Interviewer: What surface does this binder cover?

Designer: It lies across helices, neighbouring strands and connecting loops of the NIF system FeS cluster assembly NifU N-terminal domain-containing protein from Candidatus Kaiserbacteria. The patch mixes hydrophobic and charged side chains with exposed backbone.

Interviewer: The target sequence is: MHNDVRDMYREEILEHYRHPMNFGTLKKPSHTISAANPLCGDRITLQLRVEKGIVREVAFEASGCAISIAAASLFSEWMKGKKLAQVQKVGEKKTQELIKAPISVARIQCVLLPYSALKKASNSTSSELTRPRKLG

The starting minibinder, of 84 residues, is: QVPPSNISPYRRRKLIRQLERVREKVARQPDSPEMREFRRAVADSLDKLRNGDPSFQEFREFQLVVLDIGIALGDEEALFELMQ

This is the structural model for those sequences.
């Protein structure tokens, strides 16, 4: 009983690690973004198809710990159908909520790697519409 | 299938060590079809890591070998290392 809750969260993380949603590449991405955690060398490549500000398709490939893969799995699935601007605004907190486990300070960078990649996408989508006030 | 792997040398060396550790633990188990399969999977993974440049997908497959062995043997240390 003592470790039952911790074991249940670990099982969820390992399930997403074993069977990540959206692992792979897109045929016609609008964005391809890479990010890395320089301390441990974890890497992600995130691909999006964004149409009229809406995230329509998502794929990722990554090398990293089980928690980072699980975070990418959950976050990539959650952002489908959302406005890119909203994902960028709330995605940091949302990624942590999706993991449903305590995240140590040492592990937060692993969890947030997919979000770090997603944030770079806003810098590349400024060309067609009135630019939102989001960086300054 | 995918572009060449972008696996850091640190991650590559760490996985080699993890595979070497679980190889030792598998070798101490009673012989069985499952343990023979694990030995083959570990040997194949080590060969490709040492002598090749794995893709993201291949690297993940090698990590899953450690995961499968860790679960089968109840090896909490191996499972903890994958979460690092």
């Amino acid at each position: 009983m003592h470790n039952d809750v911790r074991d249940m969260y670990r099982e969820e993380i390992l399930e997403h690690y074993r069977h990540p949603m959206n692992f792979g590449t897109l045929k016609k991405p609008s964005h391809t973004i890479s990010a890395a955690n320089p301390l441990c060398g974890d890497r992600i490549t995130l691909q999006l198809r964004v149409e009229k500000g809406i995230v329509r398709e998502v794929a990722f490939e990554a090398s990293g710990c089980a928690i980072s893969i699980a975070a990418a799995s959950l976050f990539s699935e959650w952002m489908k159908g959302k406005k890119l601007a909203q994902v960028q605004k709330v995605g940091e907190k949302k990624t942590q909520e999706l993991i449903k486990a305590p995240i140590s300070v040492a592990r937060i960078q692993c969890v947030l790697l997919p979000y770090s990649a997603l944030k770079k996408a806003s810098n590349s989508t400024s060309s067609e519409l009135t630019r939102p006030r989001k960086l300054g | 299938q995918v572009p060449p792997s972008n696996i850091s040398p640190y991650r590559r060396r760490k996985l080699i060590r993890q595979l070497e550790r679980v190889r030792e633990k598998v070798a101490r188990q009673p012989d069985s079809p499952e343990m023979r399969e694990f030995r083959r999977a570990v040997a194949d993974s080590l060969d490709k890591l040492r002598n090749g440049d794995p893709s993201f997908q291949e690297f993940r497959e090698f990590q899953l070998v450690v995961l499968d062995i860790g679960i089968a043997l109840g090896d909490e240390e191996a499972l903890f290392e994958l979460m690092q």

What do the outcomes rest on?

Designer: Structures and outcomes alike are computed, by a model that predicts and scores the interface, and none is confirmed by experiment.

Interviewer: What does Arg60His do, in the binder's third helix?

Designer: It is predicted to improve binding. Arginine hydrogen-bonds to the backbone of target Tyr17 and Arg18 and rests against Pro20 and Phe23. Histidine gives up the Arg18 bond but adds packing against Tyr17, so a compact ring may fit this spot better. This mutant becomes the working design.

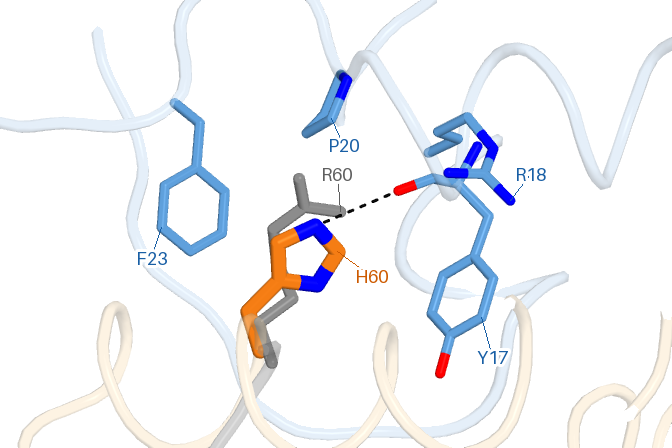
Arg60His with target Tyr17, Arg18, Pro20 and Phe23, showing the old side chain in gray, the new in orange and the target's residues in blue. Each close-up shows one of several predicted models, with close polar atoms joined by dashes; a bond that most other predictions lack is treated as absent in the text.

Interviewer: And Phe56Met, in the same helix?

Designer: The score is about level, so phenylalanine stays. Methionine still covers target Arg43, Glu61 and Ala62, though not Ser63. Another large hydrophobic side chain can apparently serve on these strands.

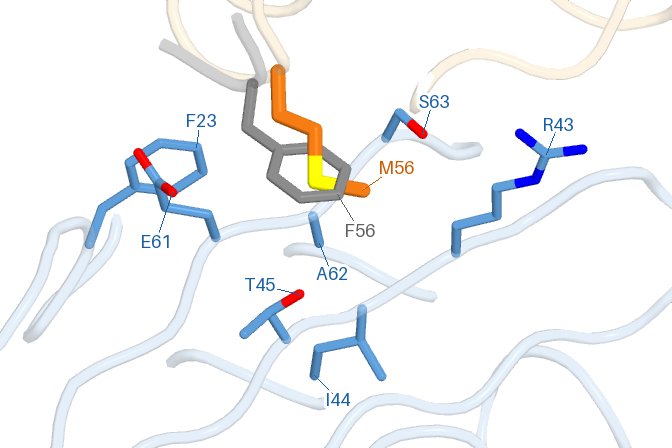
Phe56Met beside target Arg43, Glu61, Ala62 and Ser63.

Interviewer: What about Asp68Glu, further along?

Designer: Predicted binding is essentially unchanged. Either acid forms a salt bridge with target Arg18, and the extra length seems to add nothing. Aspartate remains.

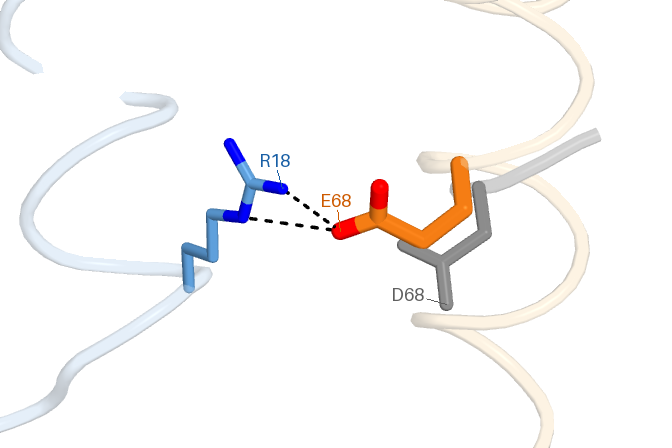
Asp68Glu with target Arg18.

Interviewer: How does Leu64Ile+Ile71Leu fare, also in the third helix?

Designer: The modelled interaction gets stronger, and both edits enter the working design. Before, binder Leu64 only grazes target Tyr17 and Arg18, and binder Ile71 hardly reaches Arg18. Now Ile64 sits against target Tyr17 and Leu71 against target Leu14. The side chains change shape at constant size, which suggests a closer fit, but neither edit can be credited alone.

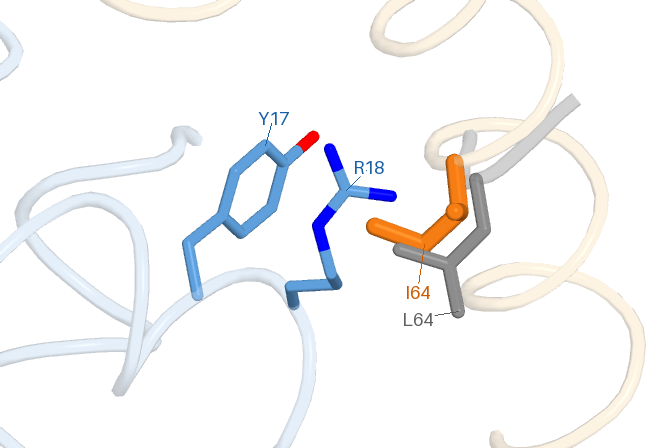
Leu64Ile with target Tyr17 and Arg18.

Interviewer: What of Ile7Tyr, in the binder's opening loop?

Designer: It is inferior by the score and is dropped. Isoleucine brushes target Arg43 and Ser63, and tyrosine only Ser63. Such faint contacts do not explain the result.

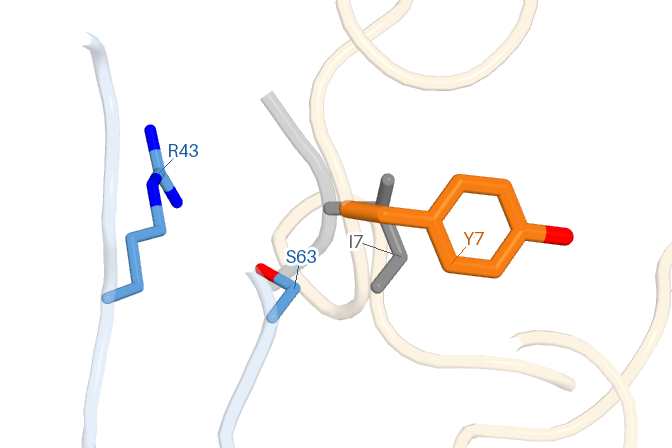
Ile7Tyr near target Arg43 and Ser63.

Interviewer: And Gln84Ala, at the binder's other end?

Designer: This mutant is less likely to bind, by the model, so glutamine stays. Both residues skim target Cys65, and alanine also skims Arg107. Binder His60 and Met83 even gain contacts, leaving the decline unexplained.

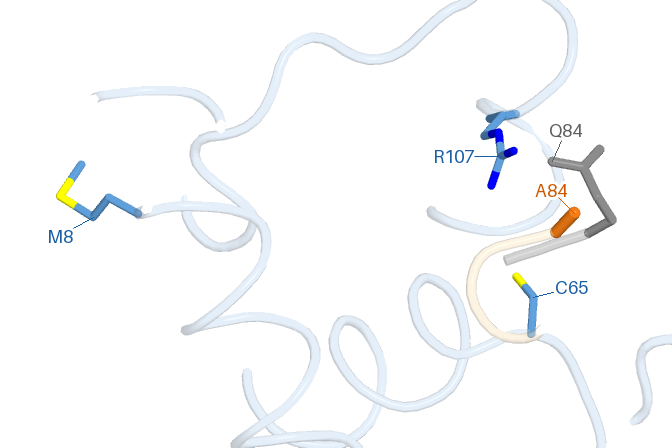
Gln84Ala near target Met8, Cys65 and Arg107.

Interviewer: What happens with Ile64Gln?

Designer: It is predicted to impair binding and is not kept. Packing against target Tyr17 gives way to a hydrogen bond with its backbone. A polar group must shed water to make such a bond, which may not repay the lost hydrophobic contact.

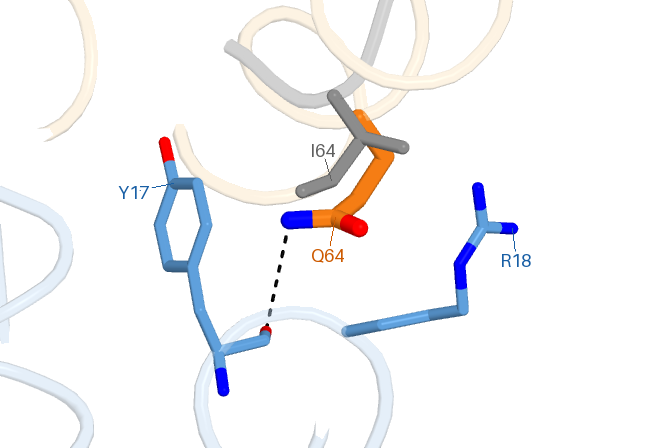
Ile64Gln with target Tyr17 and Arg18.

Interviewer: How about Leu67Met+Leu82Trp, in the third and fourth helices?

Designer: That is expected to be a far weaker binder, and both leucines stay. Binder Leu67 touches target Tyr9, Leu14, Tyr17 and Arg18, whereas methionine keeps only Tyr17 and Arg18. Binder Leu82 makes a backbone-to-backbone hydrogen bond with target Ala66. Tryptophan loses it, although it lies against Ala66 and Tyr17 and hydrogen-bonds to the latter. Binder Met83 also leaves target Ile67, while gaining a backbone bond to Arg107. Either edit could be responsible.

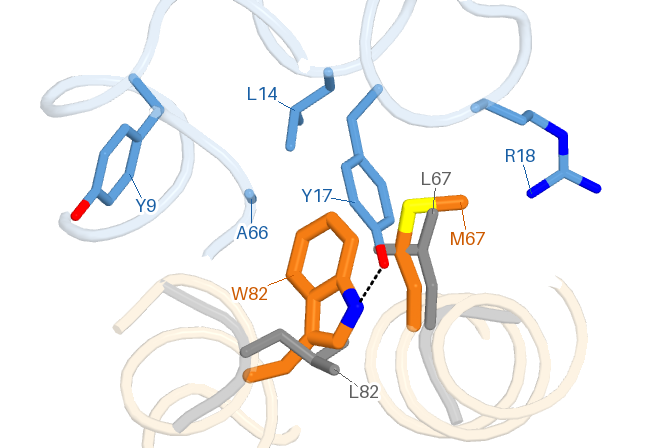
Leu67Met+Leu82Trp among target Tyr9, Leu14, Tyr17, Arg18 and Ala66.

Interviewer: What does Gln84Phe do?

Designer: The modelled interaction holds about steady, and the edit is not adopted. Phenylalanine trades a glancing touch on target Cys65 for packing against Ile67 and Arg107. Added contact at a chain end, which is often mobile, may be worth little.

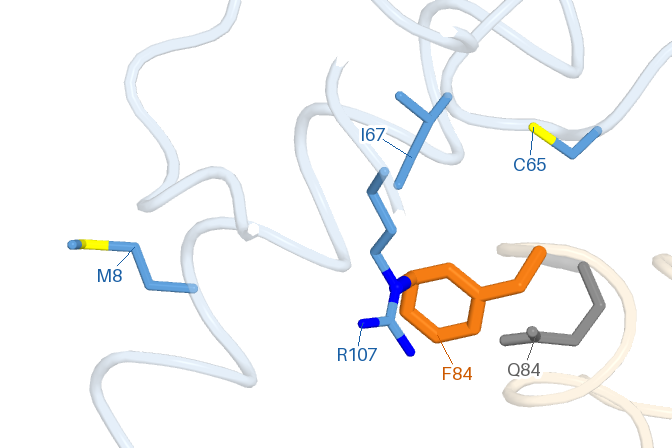
Gln84Phe with target Met8, Cys65, Ile67 and Arg107.

Interviewer: And Leu82Phe by itself?

Designer: It is far inferior by the score and is discarded. Like tryptophan, phenylalanine settles against target Tyr17 and Ala66 but loses the backbone bond to Ala66. I infer that a bulky ring here shifts the binder's main chain out of bonding position.

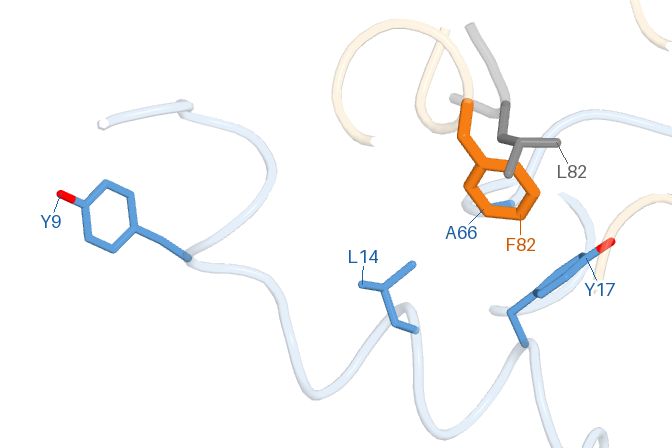
Leu82Phe with target Tyr9, Leu14, Tyr17 and Ala66.

Interviewer: How does Phe56Asn compare?

Designer: The modelled interaction gets weaker, so phenylalanine remains. In the working design its ring spans target Phe23, Glu61, Ala62 and Ser63. Asparagine reaches only Glu61, and a new hydrogen bond there apparently cannot replace that coverage.

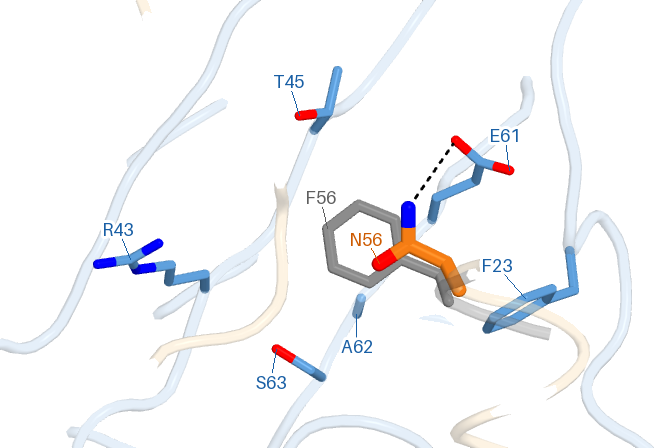
Phe56Asn beside target Phe23, Glu61, Ala62 and Ser63.

Interviewer: What about Phe59Gly, a helical turn away?

Designer: By the model, it is far less likely to bind, and it is set aside. Binder Phe59 lies against target Ser63, but the mutant cannot be placed reliably on the target. Glycine removes the ring and tends to loosen helices, and either might matter.

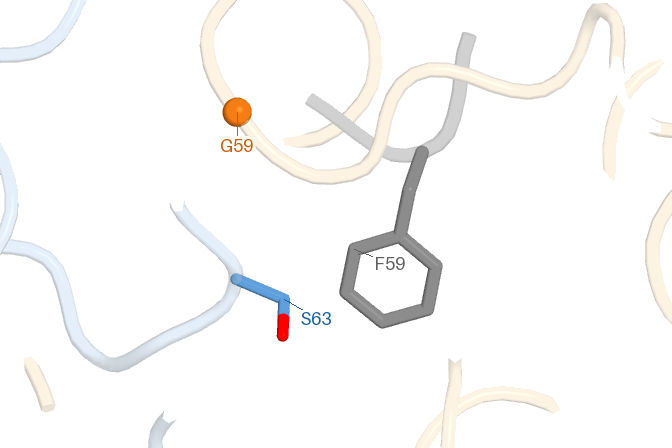
Phe59Gly, overlaid on the working design's pose, with target Ser63.

Interviewer: And Gln57Asn, nearby?

Designer: It is predicted to impair binding severely, so glutamine stays. Binder Gln57 leans on target Phe23, while the mutant's position on the target is uncertain. The shorter amide may fall short of that ring, though this hardly accounts for so large an effect.

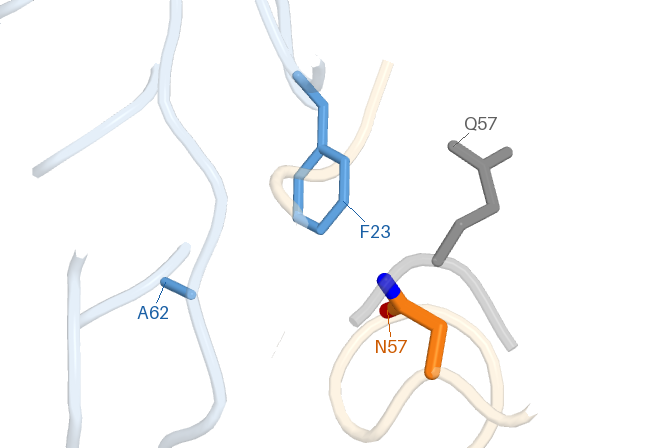
Gln57Asn, overlaid on the working design's pose, with target Phe23 and Ala62.

Interviewer: What comes of Ile64His?

Designer: The modelled interaction gets much weaker, and isoleucine is retained. Histidine leaves target Tyr17 to lie against Arg18 and bond with its backbone, and binder Phe56 loses target Phe23. As with glutamine here, a polar bond seems a poor exchange for hydrophobic contact with Tyr17.

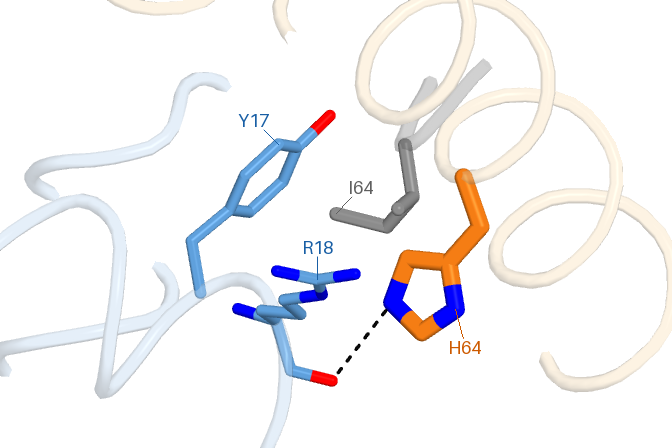
Ile64His with target Tyr17 and Arg18.

Interviewer: How does Phe56Ala fare?

Designer: It is expected to be a weaker binder and is not carried forward. Of the target patch under the ring, alanine touches only Glu61. Together with the methionine and asparagine mutants, this suggests a need for hydrophobic bulk.

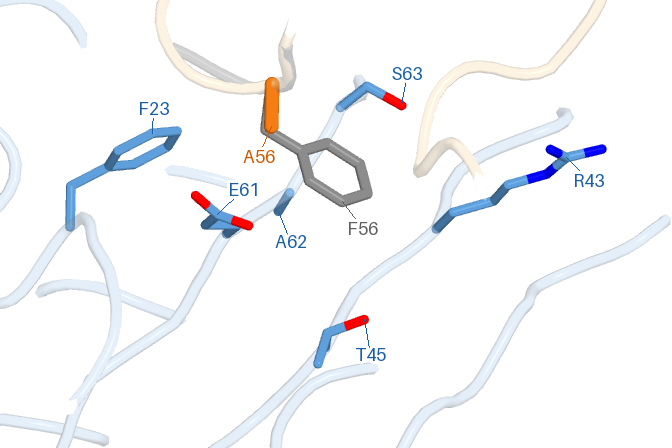
Phe56Ala beside target Phe23, Glu61, Ala62 and Ser63.

Interviewer: And Phe59His?

Designer: By the score it is greatly inferior, so the working design stands. Phenylalanine rests on target Ser63, but the mutant has no dependable placement from which to read contacts. Since a smaller, polar ring also fares badly, glycine's flexibility is probably not the whole explanation at this position. Phenylalanine's broad nonpolar face may be what counts.

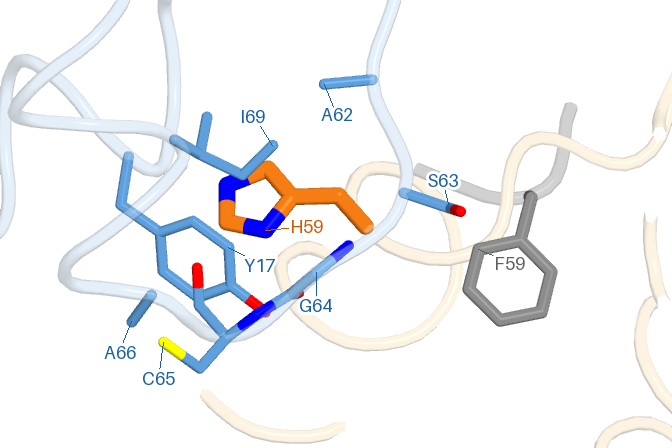
Phe59His, overlaid on the working design's pose, near target Tyr17, Ser63, Gly64 and Ile69.

Interviewer: What about Leu71Ser+Leu79Arg, in the third and fourth helices?

Designer: The pair is predicted to impair binding, and neither edit is kept. Serine loses leucine's contact with target Leu14 and only grazes Arg18. Binder Leu79 nestles against target Val5 and Tyr9, with a backbone hydrogen bond to Tyr9, and arginine exchanges all this for a salt bridge with target Glu11. Lost hydrophobic packing is a plausible cause, but the edits cannot be separated.

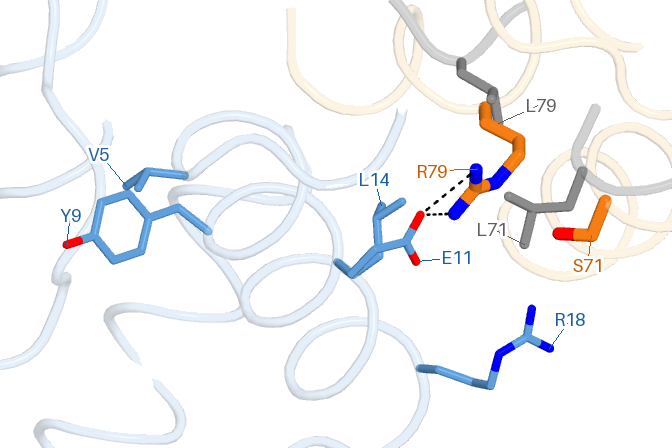
Leu71Ser+Leu79Arg with target Val5, Tyr9, Glu11, Leu14 and Arg18.

Interviewer: Which design is best overall?

Designer: The one carrying Arg60His+Leu64Ile+Ile71Leu. It is far superior to the start by the score, and its interface is predicted with confidence. Its sequence is: QVPPSNISPYRRRKLIRQLERVREKVARQPDSPEMREFRRAVADSLDKLRNGDPSFQEFHEFQIVVLDIGLALGDEEALFELMQ

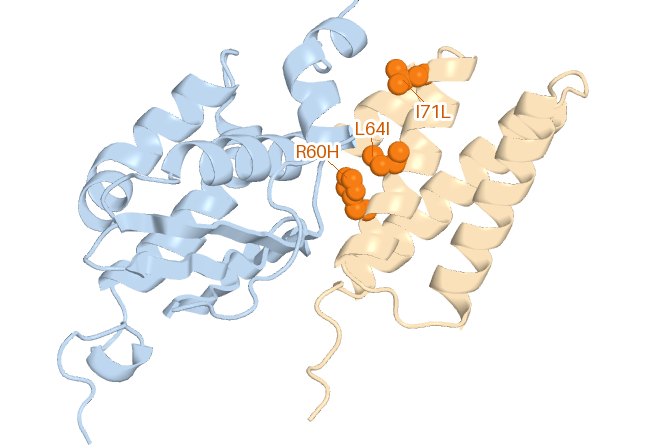
The whole final complex, with the target pale blue, the binder pale orange and the side chains changed by Arg60His+Leu64Ile+Ile71Leu as orange spheres.

Interviewer: So what does this target want from a binder?

Designer: The predictions favor a closely fitted, largely hydrophobic third helix. On the target's helical side, binder Ile64, Leu67 and Leu71 cover the area around target Leu14 and Tyr17. Binder His60 both packs against Tyr17 and bonds to its backbone, and either acid at binder position 68 pairs with target Arg18. Toward target Phe23 and the strands, the model prefers a large hydrophobic residue at binder position 56, glutamine at 57 and phenylalanine at 59.

In the fourth helix, binder Leu79, Phe80 and Met83 cover target Val5, Met8 and Tyr9, and leucine at 82 preserves the backbone bond to target Ala66. Binder Arg11 pairs with target Asp42, and binder Gln63 bonds to the backbone of target Gly64, though no mutant tests either.

The predictions disfavor glutamine or histidine at binder position 64, small residues at 56, shortening at 57, glycine or histidine at 59, and aromatic bulk at 82. Away from the core, they also disfavor tyrosine at 7 and alanine at 84, for unclear reasons. Across these mutants, they favor keeping hydrophobic packing over trading it for a new hydrogen bond or salt bridge.